# A nanobody against the nucleotidase CysQ

The starting design is a nanobody that rests its CDR1 and CDR2 loops on a helix of its target and lays CDR3 across neighboring loops. The target is the 3'(2'),5'-bisphosphate nucleotidase CysQ from Hyphomicrobiales, possibly a single domain of it. All complexes described here are models, and all binding outcomes are predicted from them rather than measured.

Target sequence: MQVRPQPKTGLTVIASRSHMSDETRDLIAGLPVERLVSAGSSLKFCRLAAGDADLYPRLGRTMEWDTAAGDAVLRAAGGSVETLDGAPLAYGKRNQSHDSDFANPYFIAAGDPKILPRIR

Starting nanobody: QVQLQESGGGLVQPGGSLRLSCSASGSLVLFHSMGWYRQALGKQRELVANIRTANKKNYIDSVKGRFTISRDNAKNMVYLQMNSLKPEDTAVYFCNAKRRLSPSPSDAPEYWGQGTQVTVSS

Structure prediction before any mutation:
């Protein structure tokens, strides 16, 4: 699988229009989005890795075991997964200041990693 | 690193209007809350207005009907339209923003601007 370059016509974003949180809706409102697509949890990273979508903002609870395999597939395809403050999504997290062991912060996954700095 | 920059302050006569702007540089980071605080000489800083997710707005009683907060999420901007200004509105106005980095409520860094002076005097 290979990610696609950022499209010039606008982003295809993985999010549910009918079940979107207020936070996700506010984020998407600030982006040049061409279309929204939905996918099952296991397929979201694969859709990015295959070049079928560009961005997956995850502004909800996940644990490292929910994301590790998909993150690895996406990174192998040339993609990236970052926290909202721009750090790579980390694994093996223990003794966190604000959360339990292995709990993820919010993150944004991208097919073309060049999208992430431009959103920031 | 989020930086907030206020603009639009100044001197105005009673009954006049000003529009304050606050830009958030370098980030599309979600702001759970953006808003304005003010601090008059010799007083503690007080909330004036904020705007939260889904455009939920809150105002202190003394400014309701006179001030309007709004936000442009695409530009990471927040505005405070101040109408019918009174001498008691004289203060330094600070932009404030809080973002939420995780589902944990305590993971919520807070940011402040440097402030812009608003003086209402005849």
């Amino acid at each position: 699988m290979q990610v696609r370059p950022q499209p010039k016509t606008g982003l295809t974003v993985i999010a549910s229009r009918s079940h979107m949180s207020d936070e996700t809706r506010d984020l998407i409102a600030g982006l040049p989005v061409e279309r929204l697509v939905s996918a099952g949890s296991s397929l979201k990273f694969c859709r990015l890795a295959a070049g079928d979508a560009d961005l997956y903002p995850r502004l909800g609870r996940t644990m490292e075991w929910d994301t590790a395999a998909g993150d690895a597939v996406l990174r192998a395809a040339g993609g990236s997964v970052e926290t909202l403050d721009g750090a790579p999504l980390a694994y093996g997290k223990r003794n966190q200041s604000h959360d339990s062991d292995f709990a993820n912060p919010y993150f944004i996954a991208a097919g073309d990693p060049k999208i992430l700095p431009r959103i920031r | 690193q989020v930086q907030l920059q206020e603009s639009g302050g100044g001197l105005v006569q009673p009954g006049g209007s000003l529009r304050l702007s606050c830009s958030a540089s370098g980030s599309l980071v979600l702001f759970h809350s953006m808003g304005w605080y003010r601090q008059a000489l010799g007083k503690q800083r007080e909330l004036v207005a904020n705007i939260r997710t889904a455009n939920k707005k809150n105002y202190i009683d003394s400014v309701k009907g006179r001030f309007t907060i709004s936000r442009d999420n695409a530009k990471n901007m927040v505005y405070l339209q101040m109408n019918s200004l009174k001498p008691e509105d004289t203060a330094v106005y600070f932009c404030n923003a809080k973002r939420r980095l995780s589902p944990s409520p305590s993971d919520a860094p807070e940011y402040w601007g440097q402030g812009t002076q608003v003086t209402v005097s005849s």

Numbering is sequential along each chain and follows no antibody scheme. Residues belong to the nanobody unless marked as the target's.

On the helix, Leu30 of CDR1 lies against target Glu23 and Leu27. In CDR2, Thr53 meets target Glu23, while Ala54 touches target Asp22 and hydrogen-bonds through its backbone to target Asp26, which also pairs with framework Arg71. In CDR3, Leu101 shares a main-chain hydrogen bond with target Tyr106, Ser102 rests on target Pro105, and Pro103 sits against target Arg61 and Tyr106. Ser104, Ser106 and Asp107 gather around target His98.

Each design is compared with the template, the best design so far, from which it is made.

## CDR3 along target His98, Pro105 and Tyr106

S102L/S104N is strongly disfavored by the calculation. In the template, Ser102 lies on target Pro105 and Ser104 hydrogen-bonds to the backbone of target His98. With both enlarged, the nanobody cannot be placed reliably. Crowding is plausible, though neither substitution can be singled out.

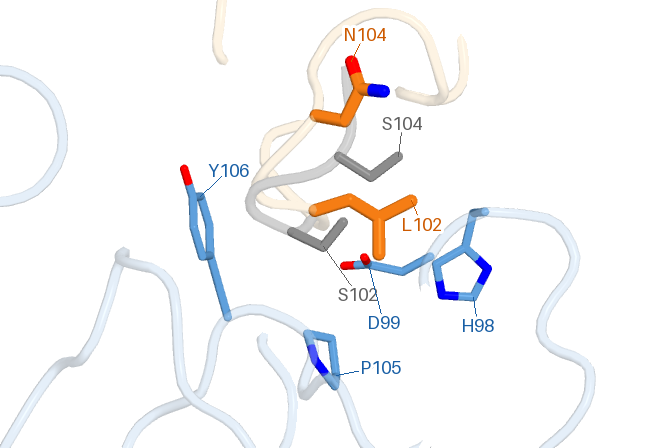
S102L/S104N beside target His98, Asp99, Pro105 and Tyr106, with old side chains gray, new ones orange and target residues blue. Throughout, dashed lines are the polar contacts of just the one model drawn; the text counts only contacts that most of the models share.

L28I/R100L ranks level with the template and is not kept. Leu28 of CDR1 only grazes target Ile119 and Arg120, and isoleucine makes no lasting contact. Leu100 settles on the ring of target Tyr106, which arginine merely brushes, but this nonpolar contact brings the pair no evident advantage.

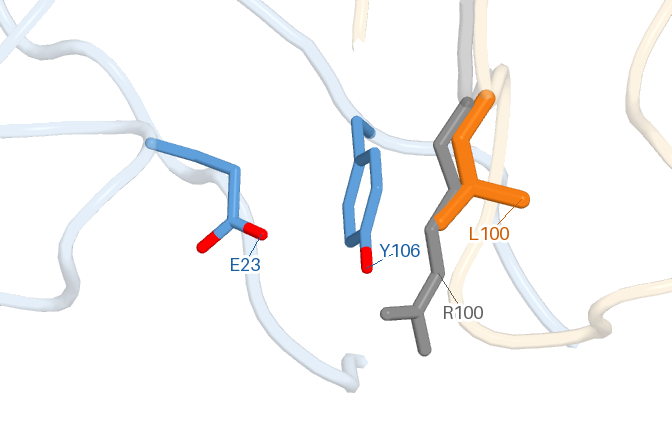
R100L with target Glu23 and Tyr106.

R100K/S102G leaves predicted binding about the same, and the template stands. Lys100 leans on target Tyr106, while Gly102, lacking a side chain, loosens the contact with target Pro105. Nearby, Ser104 moves from target His98 to target Asp99, and Ser106 redirects a hydrogen bond to the backbone of target His98. The loop appears to accommodate a smaller residue at 102.

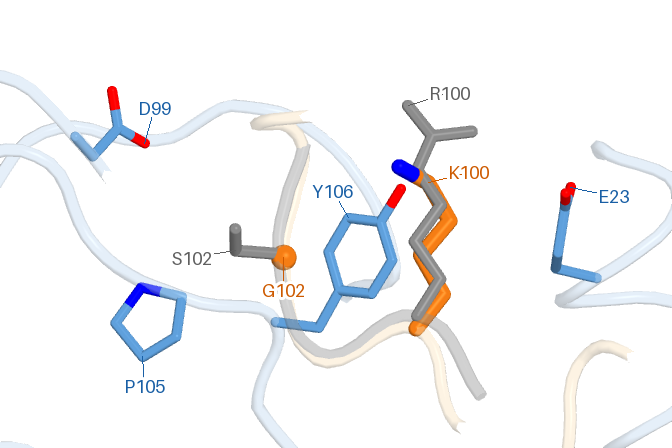
R100K/S102G with target Glu23, Asp99, Pro105 and Tyr106.

L28I/L101Y is predicted to bind more weakly. Tyr101 keeps the main-chain bond to target Tyr106 and adds contact with target Leu84 and Asp85, but Ser104 no longer rests on target His98. Since L28I was tolerated earlier, tyrosine is the likelier cause, perhaps because fitting its ring displaces the loop.

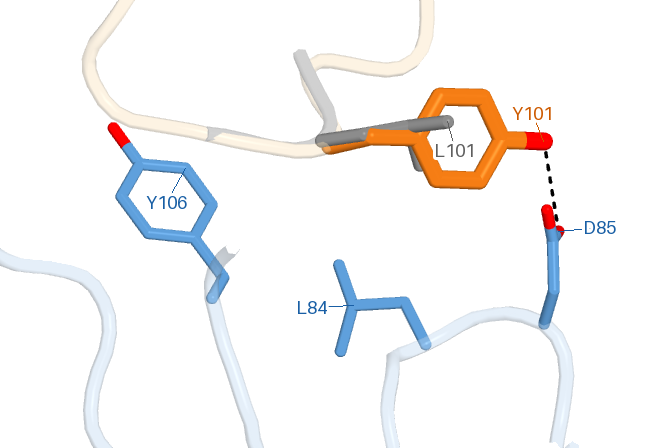
L101Y with target Leu84, Asp85 and Tyr106.

With R99F/S104Y, the nanobody is far less likely to bind, by the model. Phenylalanine removes a positive charge near target Leu84 and Asp85, and tyrosine puts a large ring where serine approaches the backbone of target His98. Either could be costly, but no dependable complex emerges to show which.

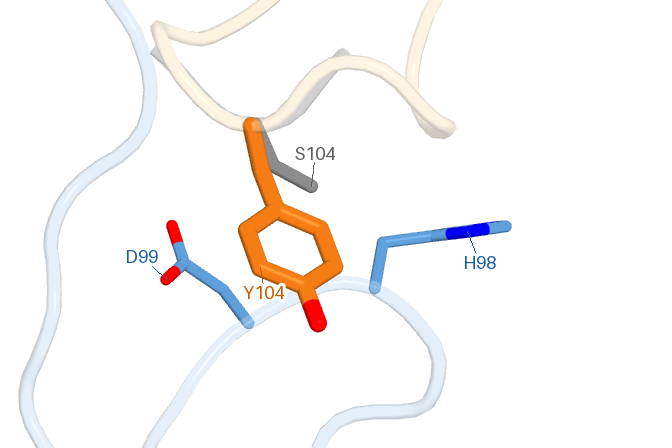
S104Y with target His98 and Asp99.

R100K/P103L ranks far lower. The template's Pro103 fits against target Arg61 and Tyr106, whereas the new design has no well-defined placement. Lys100 has already appeared without apparent harm, so suspicion falls on Leu103. Proline restricts the backbone and may hold CDR3 in a shape that suits this surface.

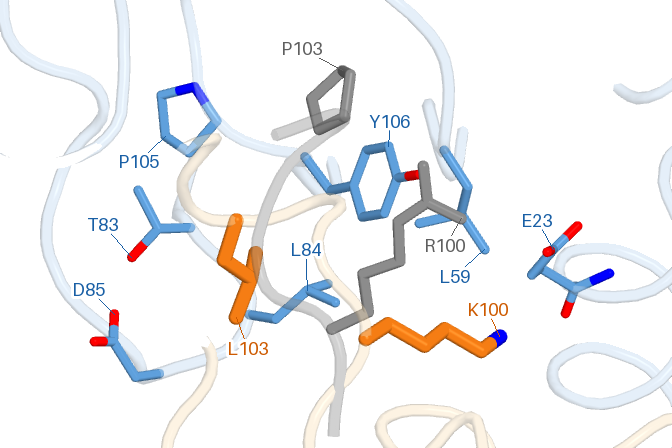
R100K/P103L laid onto the template's pose, near target Glu23, Leu84, Asp85, Pro105 and Tyr106.

## CDR2 and the far end of CDR3

T53S/P109R is expected to enhance affinity and becomes the template. Ser53, a methyl group smaller than threonine, touches target Asp22 as well as Glu23, and nearby Lys56 gains a salt bridge to target Asp22. In CDR3, Arg109 pairs with target Asp85, where proline had no steady partner. Better charge matching at both acidic sites probably helps, although the two contributions cannot be separated.

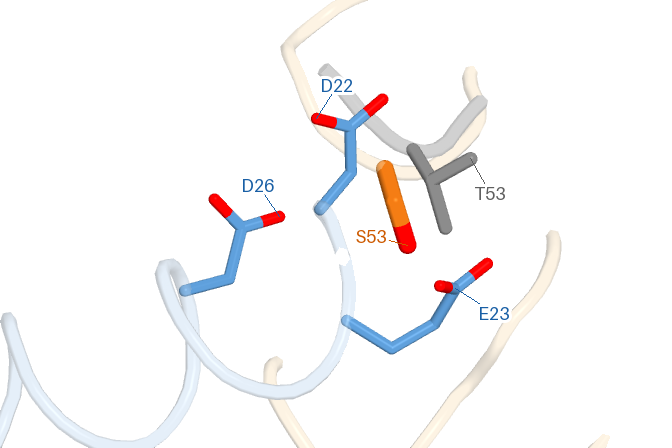
T53S with target Asp22, Glu23 and Asp26.

D107H/A108V is favored by the calculation, and both substitutions are carried forward. His107 lies against target His98 as aspartate did, and position 108 makes no steady contact before or after. Ser102 gains a hydrogen bond to target Asp99. Removing a negative charge near this acidic residue may help, as may valine's influence on loop shape, but the direct contacts do not decide the matter.

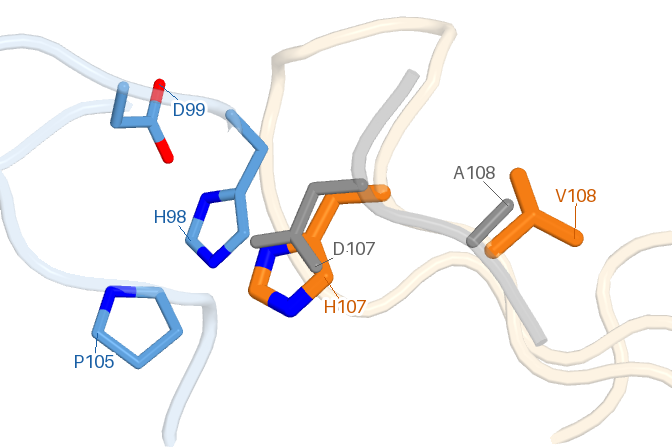
D107H/A108V with target His98, Asp99 and Pro105.

## Position 30 of CDR1 and the middle of CDR3

L30R/R100Q is expected to reduce affinity. In the current template, Leu30 nestles against target Leu27 and Arg120. Arginine turns instead to target Asp26 and forms a salt bridge. Leu28 gains contacts with target Leu31 and Ile119, but Ser53 leaves target Asp22 and Glu23. As Gln100 retains the contact with target Tyr106, the likelier explanation is that the new ion pair does not repay the lost packing.

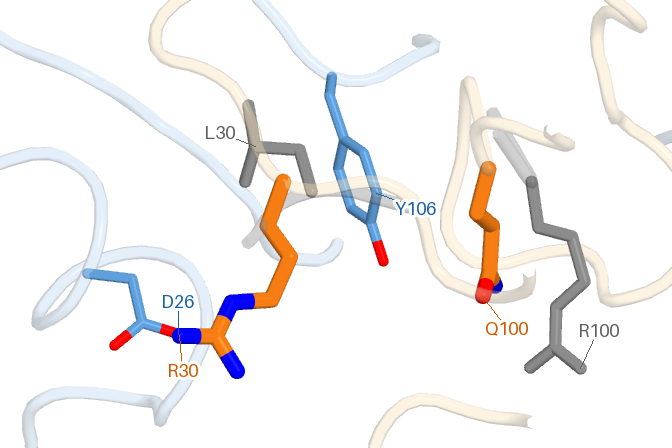
L30R/R100Q with target Asp26 and Tyr106, the old nanobody laid onto the new pose.

L30V/P103A ranks below the template. The shorter Val30 scarcely reaches target Leu27 and Ile119, and Ala103 keeps target Arg61 but loses target Tyr106. Both substitutions remove nonpolar surface, and new polar contacts, including a salt bridge from Arg100 to target Glu23, apparently fail to compensate.

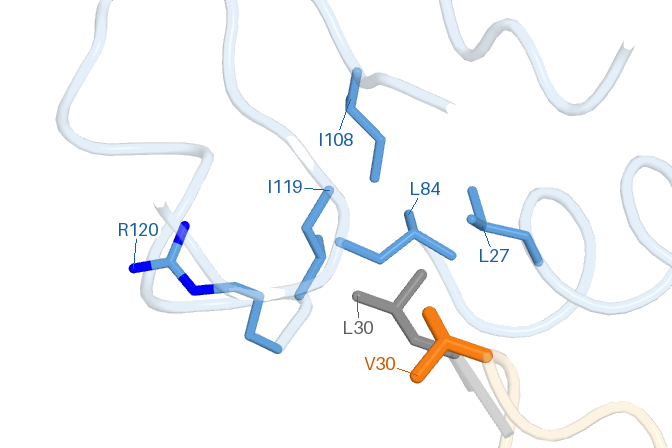
L30V with target Leu27, Leu84, Ile108, Ile119 and Arg120.

S102Q/H107N makes binding less likely, by the model. Gln102 stays on target Pro105 but lacks serine's hydrogen bond to target Asp99, while Asn107 still meets target His98. Because glycine was tolerated at 102, glutamine's bulk may matter more than the missing bond. Loss of the histidine ring could also contribute.

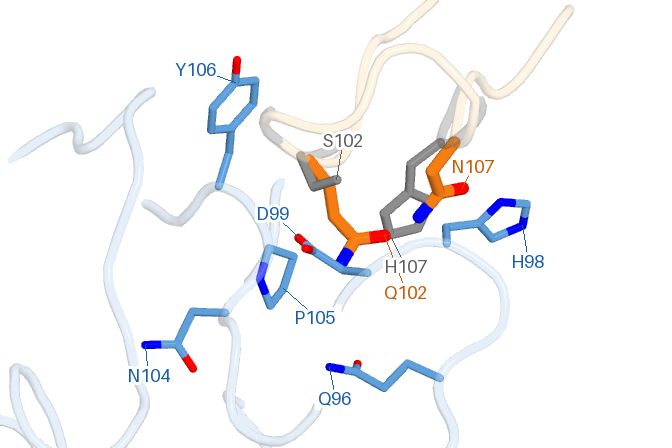
S102Q/H107N with target His98, Asp99, Pro105 and Tyr106.

## CDR1 and CDR2 along the target helix

S53H/S102G is neither favored nor disfavored, so the template is retained. His53 keeps the contacts with target Asp22 and Glu23 and adds a hydrogen bond to target Asp26, while Tyr111 gains one to target Asp85. Gly102 gives up the bond to target Asp99. These changes may cancel, or each may matter little.

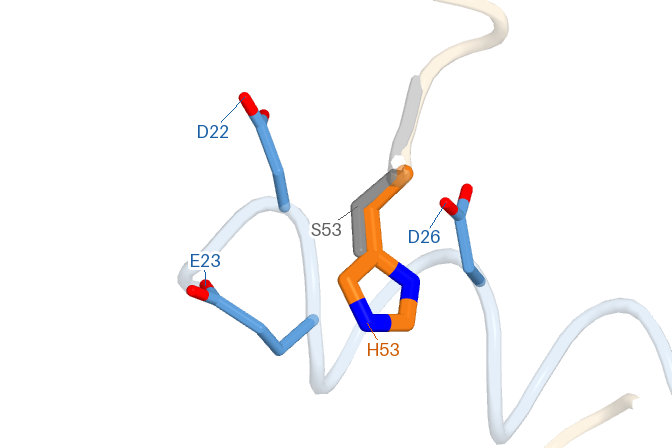
S53H with target Asp22, Glu23 and Asp26.

V29L/M34L is predicted to bind more tightly and becomes the template. Val29 touches only target Leu27, whereas the longer leucine extends to target Gly30 and Leu31. Ser27 gains contact with target Ile119, including a hydrogen bond to its backbone, though Arg71 loses its salt bridge to target Asp26. Wider hydrophobic coverage is a reasonable explanation. Position 34 has no steady target contact with either residue, but could act indirectly on CDR1.

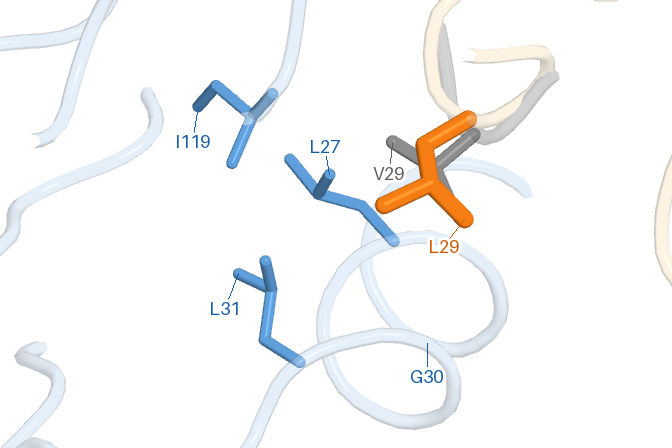
V29L with target Leu27, Gly30, Leu31 and Ile119.

L30E/K56F is expected to reduce affinity sharply. Leu30 by now occupies a largely nonpolar site formed by target Leu27, Leu84, Ile108 and Arg120. Glutamate, whose charge is costly to bury, only skims target Asp26, and Phe56 forfeits the salt bridge to target Asp22. The nanobody shifts, and Ser27 lets go of target Ile119 and Arg120. Both substitutions remove a complementary contact, so both may contribute.

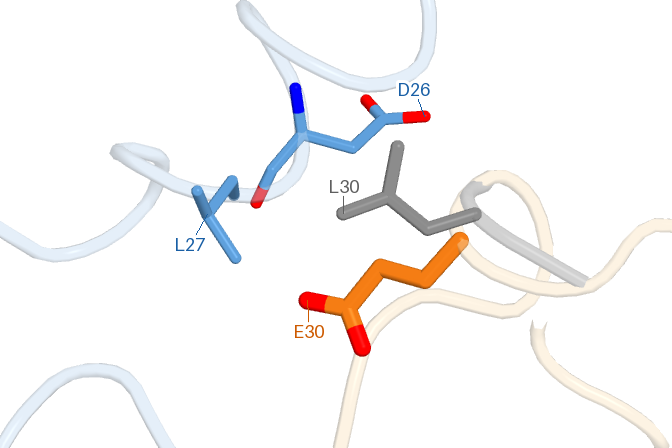
L30E with target Asp26 and Leu27, the old nanobody laid onto the new pose.

G26A/S53N ranks about even with the template and is not adopted. Position 26 of CDR1 remains at the fringe of target Arg120. Asn53 stays against target Asp22 and Glu23 but exchanges a hydrogen bond to target Glu23 for one to target Asp26. This acidic cluster seems to offer alternative partners to polar side chains of different lengths.

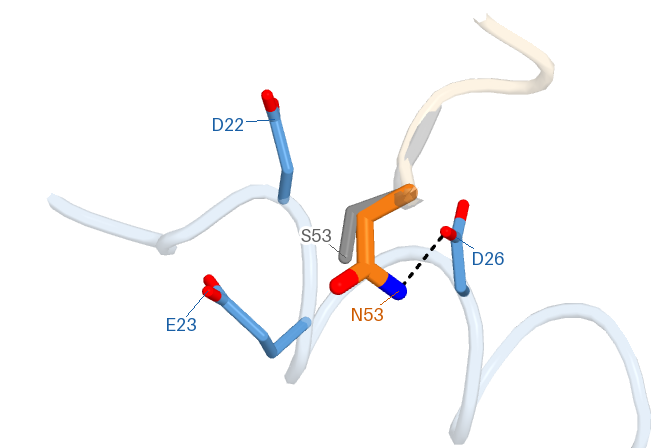
S53N with target Asp22, Glu23 and Asp26.

L29R/R99F is disfavored by the calculation. Arg29 keeps target Leu27 but loses target Gly30 and Leu31, and Ser27 detaches from target Ile119 and Arg120. Phe99 lies against target Leu84 and Asp85, yet cannot form the salt bridge that Arg99 now makes with the latter. Adding charge at a nonpolar site and removing it at an acidic one are both plausible costs.

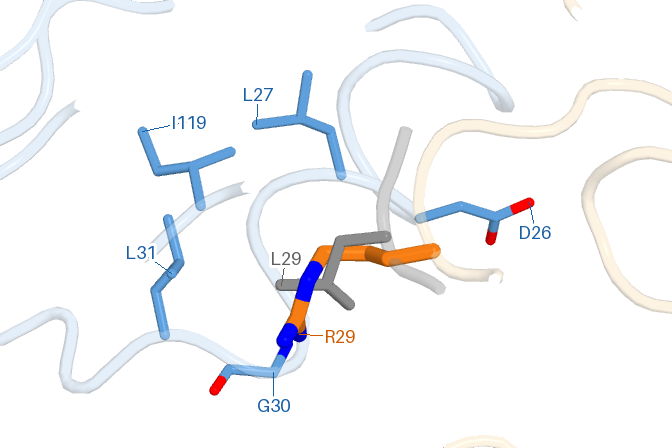
L29R with target Asp26, Leu27, Gly30, Leu31 and Ile119.

G26T/P103L is predicted to bind much more weakly. In the template, Gly26 hardly meets target Arg120, while Pro103 is seated on target Arg61 and Tyr106. No reliable arrangement is found for the new design. That P103L gives this result with two different partners suggests a need for proline, although an effect of Thr26 is not excluded.

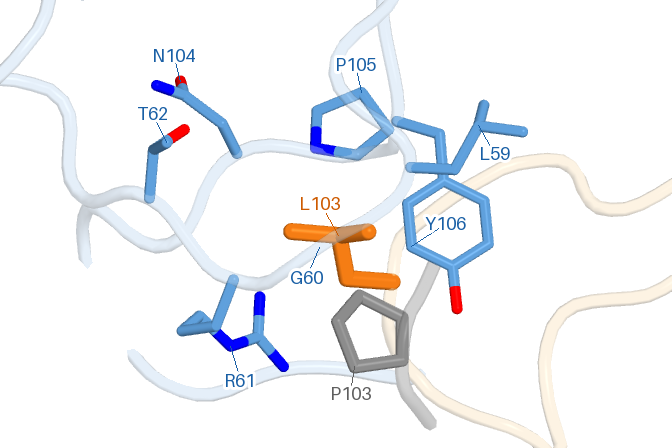
P103L laid onto the template's pose, near target Gly60, Arg61, Pro105 and Tyr106.

## The interface as a whole

The best design combines V29L/M34L/T53S/D107H/A108V/P109R. It ranks far higher than the starting nanobody, and its interface is modeled with confidence.

Final sequence: QVQLQESGGGLVQPGGSLRLSCSASGSLLLFHSLGWYRQALGKQRELVANIRSANKKNYIDSVKGRFTISRDNAKNMVYLQMNSLKPEDTAVYFCNAKRRLSPSPSHVREYWGQGTQVTVSS

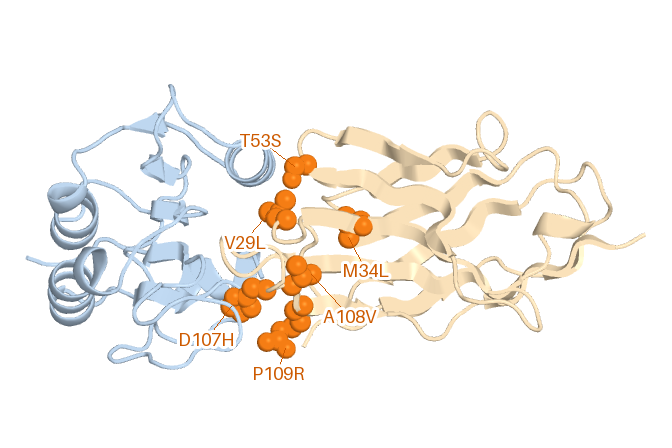
The whole final complex, with the target pale blue, the nanobody pale orange and side chains that differ from the start as orange spheres.

Because substitutions come in pairs, preferences at single positions remain inferences. In CDR1, the predictions favor leucines at 29 and 30, covering the nonpolar surface around target Leu27, with Ser27 hydrogen-bonded to the backbone of target Ile119 and Arg120. They favor positive charges opposite the target's acids: Lys56 at target Asp22, and Arg99 and Arg109 at target Asp85. Position 53 accepts serine, asparagine or histidine, all able to donate hydrogen bonds.

In the middle of CDR3, the favored arrangement has Leu101 bonded through its main chain to target Tyr106, a small residue at 102, proline at 103, and Ser104, Ser106 and His107 around target His98. Position 100 is more permissive.

The calculations argue against charged residues at 29 or 30, a shorter side chain at 30, aromatic replacements for Lys56 or Arg99, added bulk at 101, 102 or 104, and loss of Pro103. A new salt bridge does not appear to make up for lost hydrophobic packing on this target.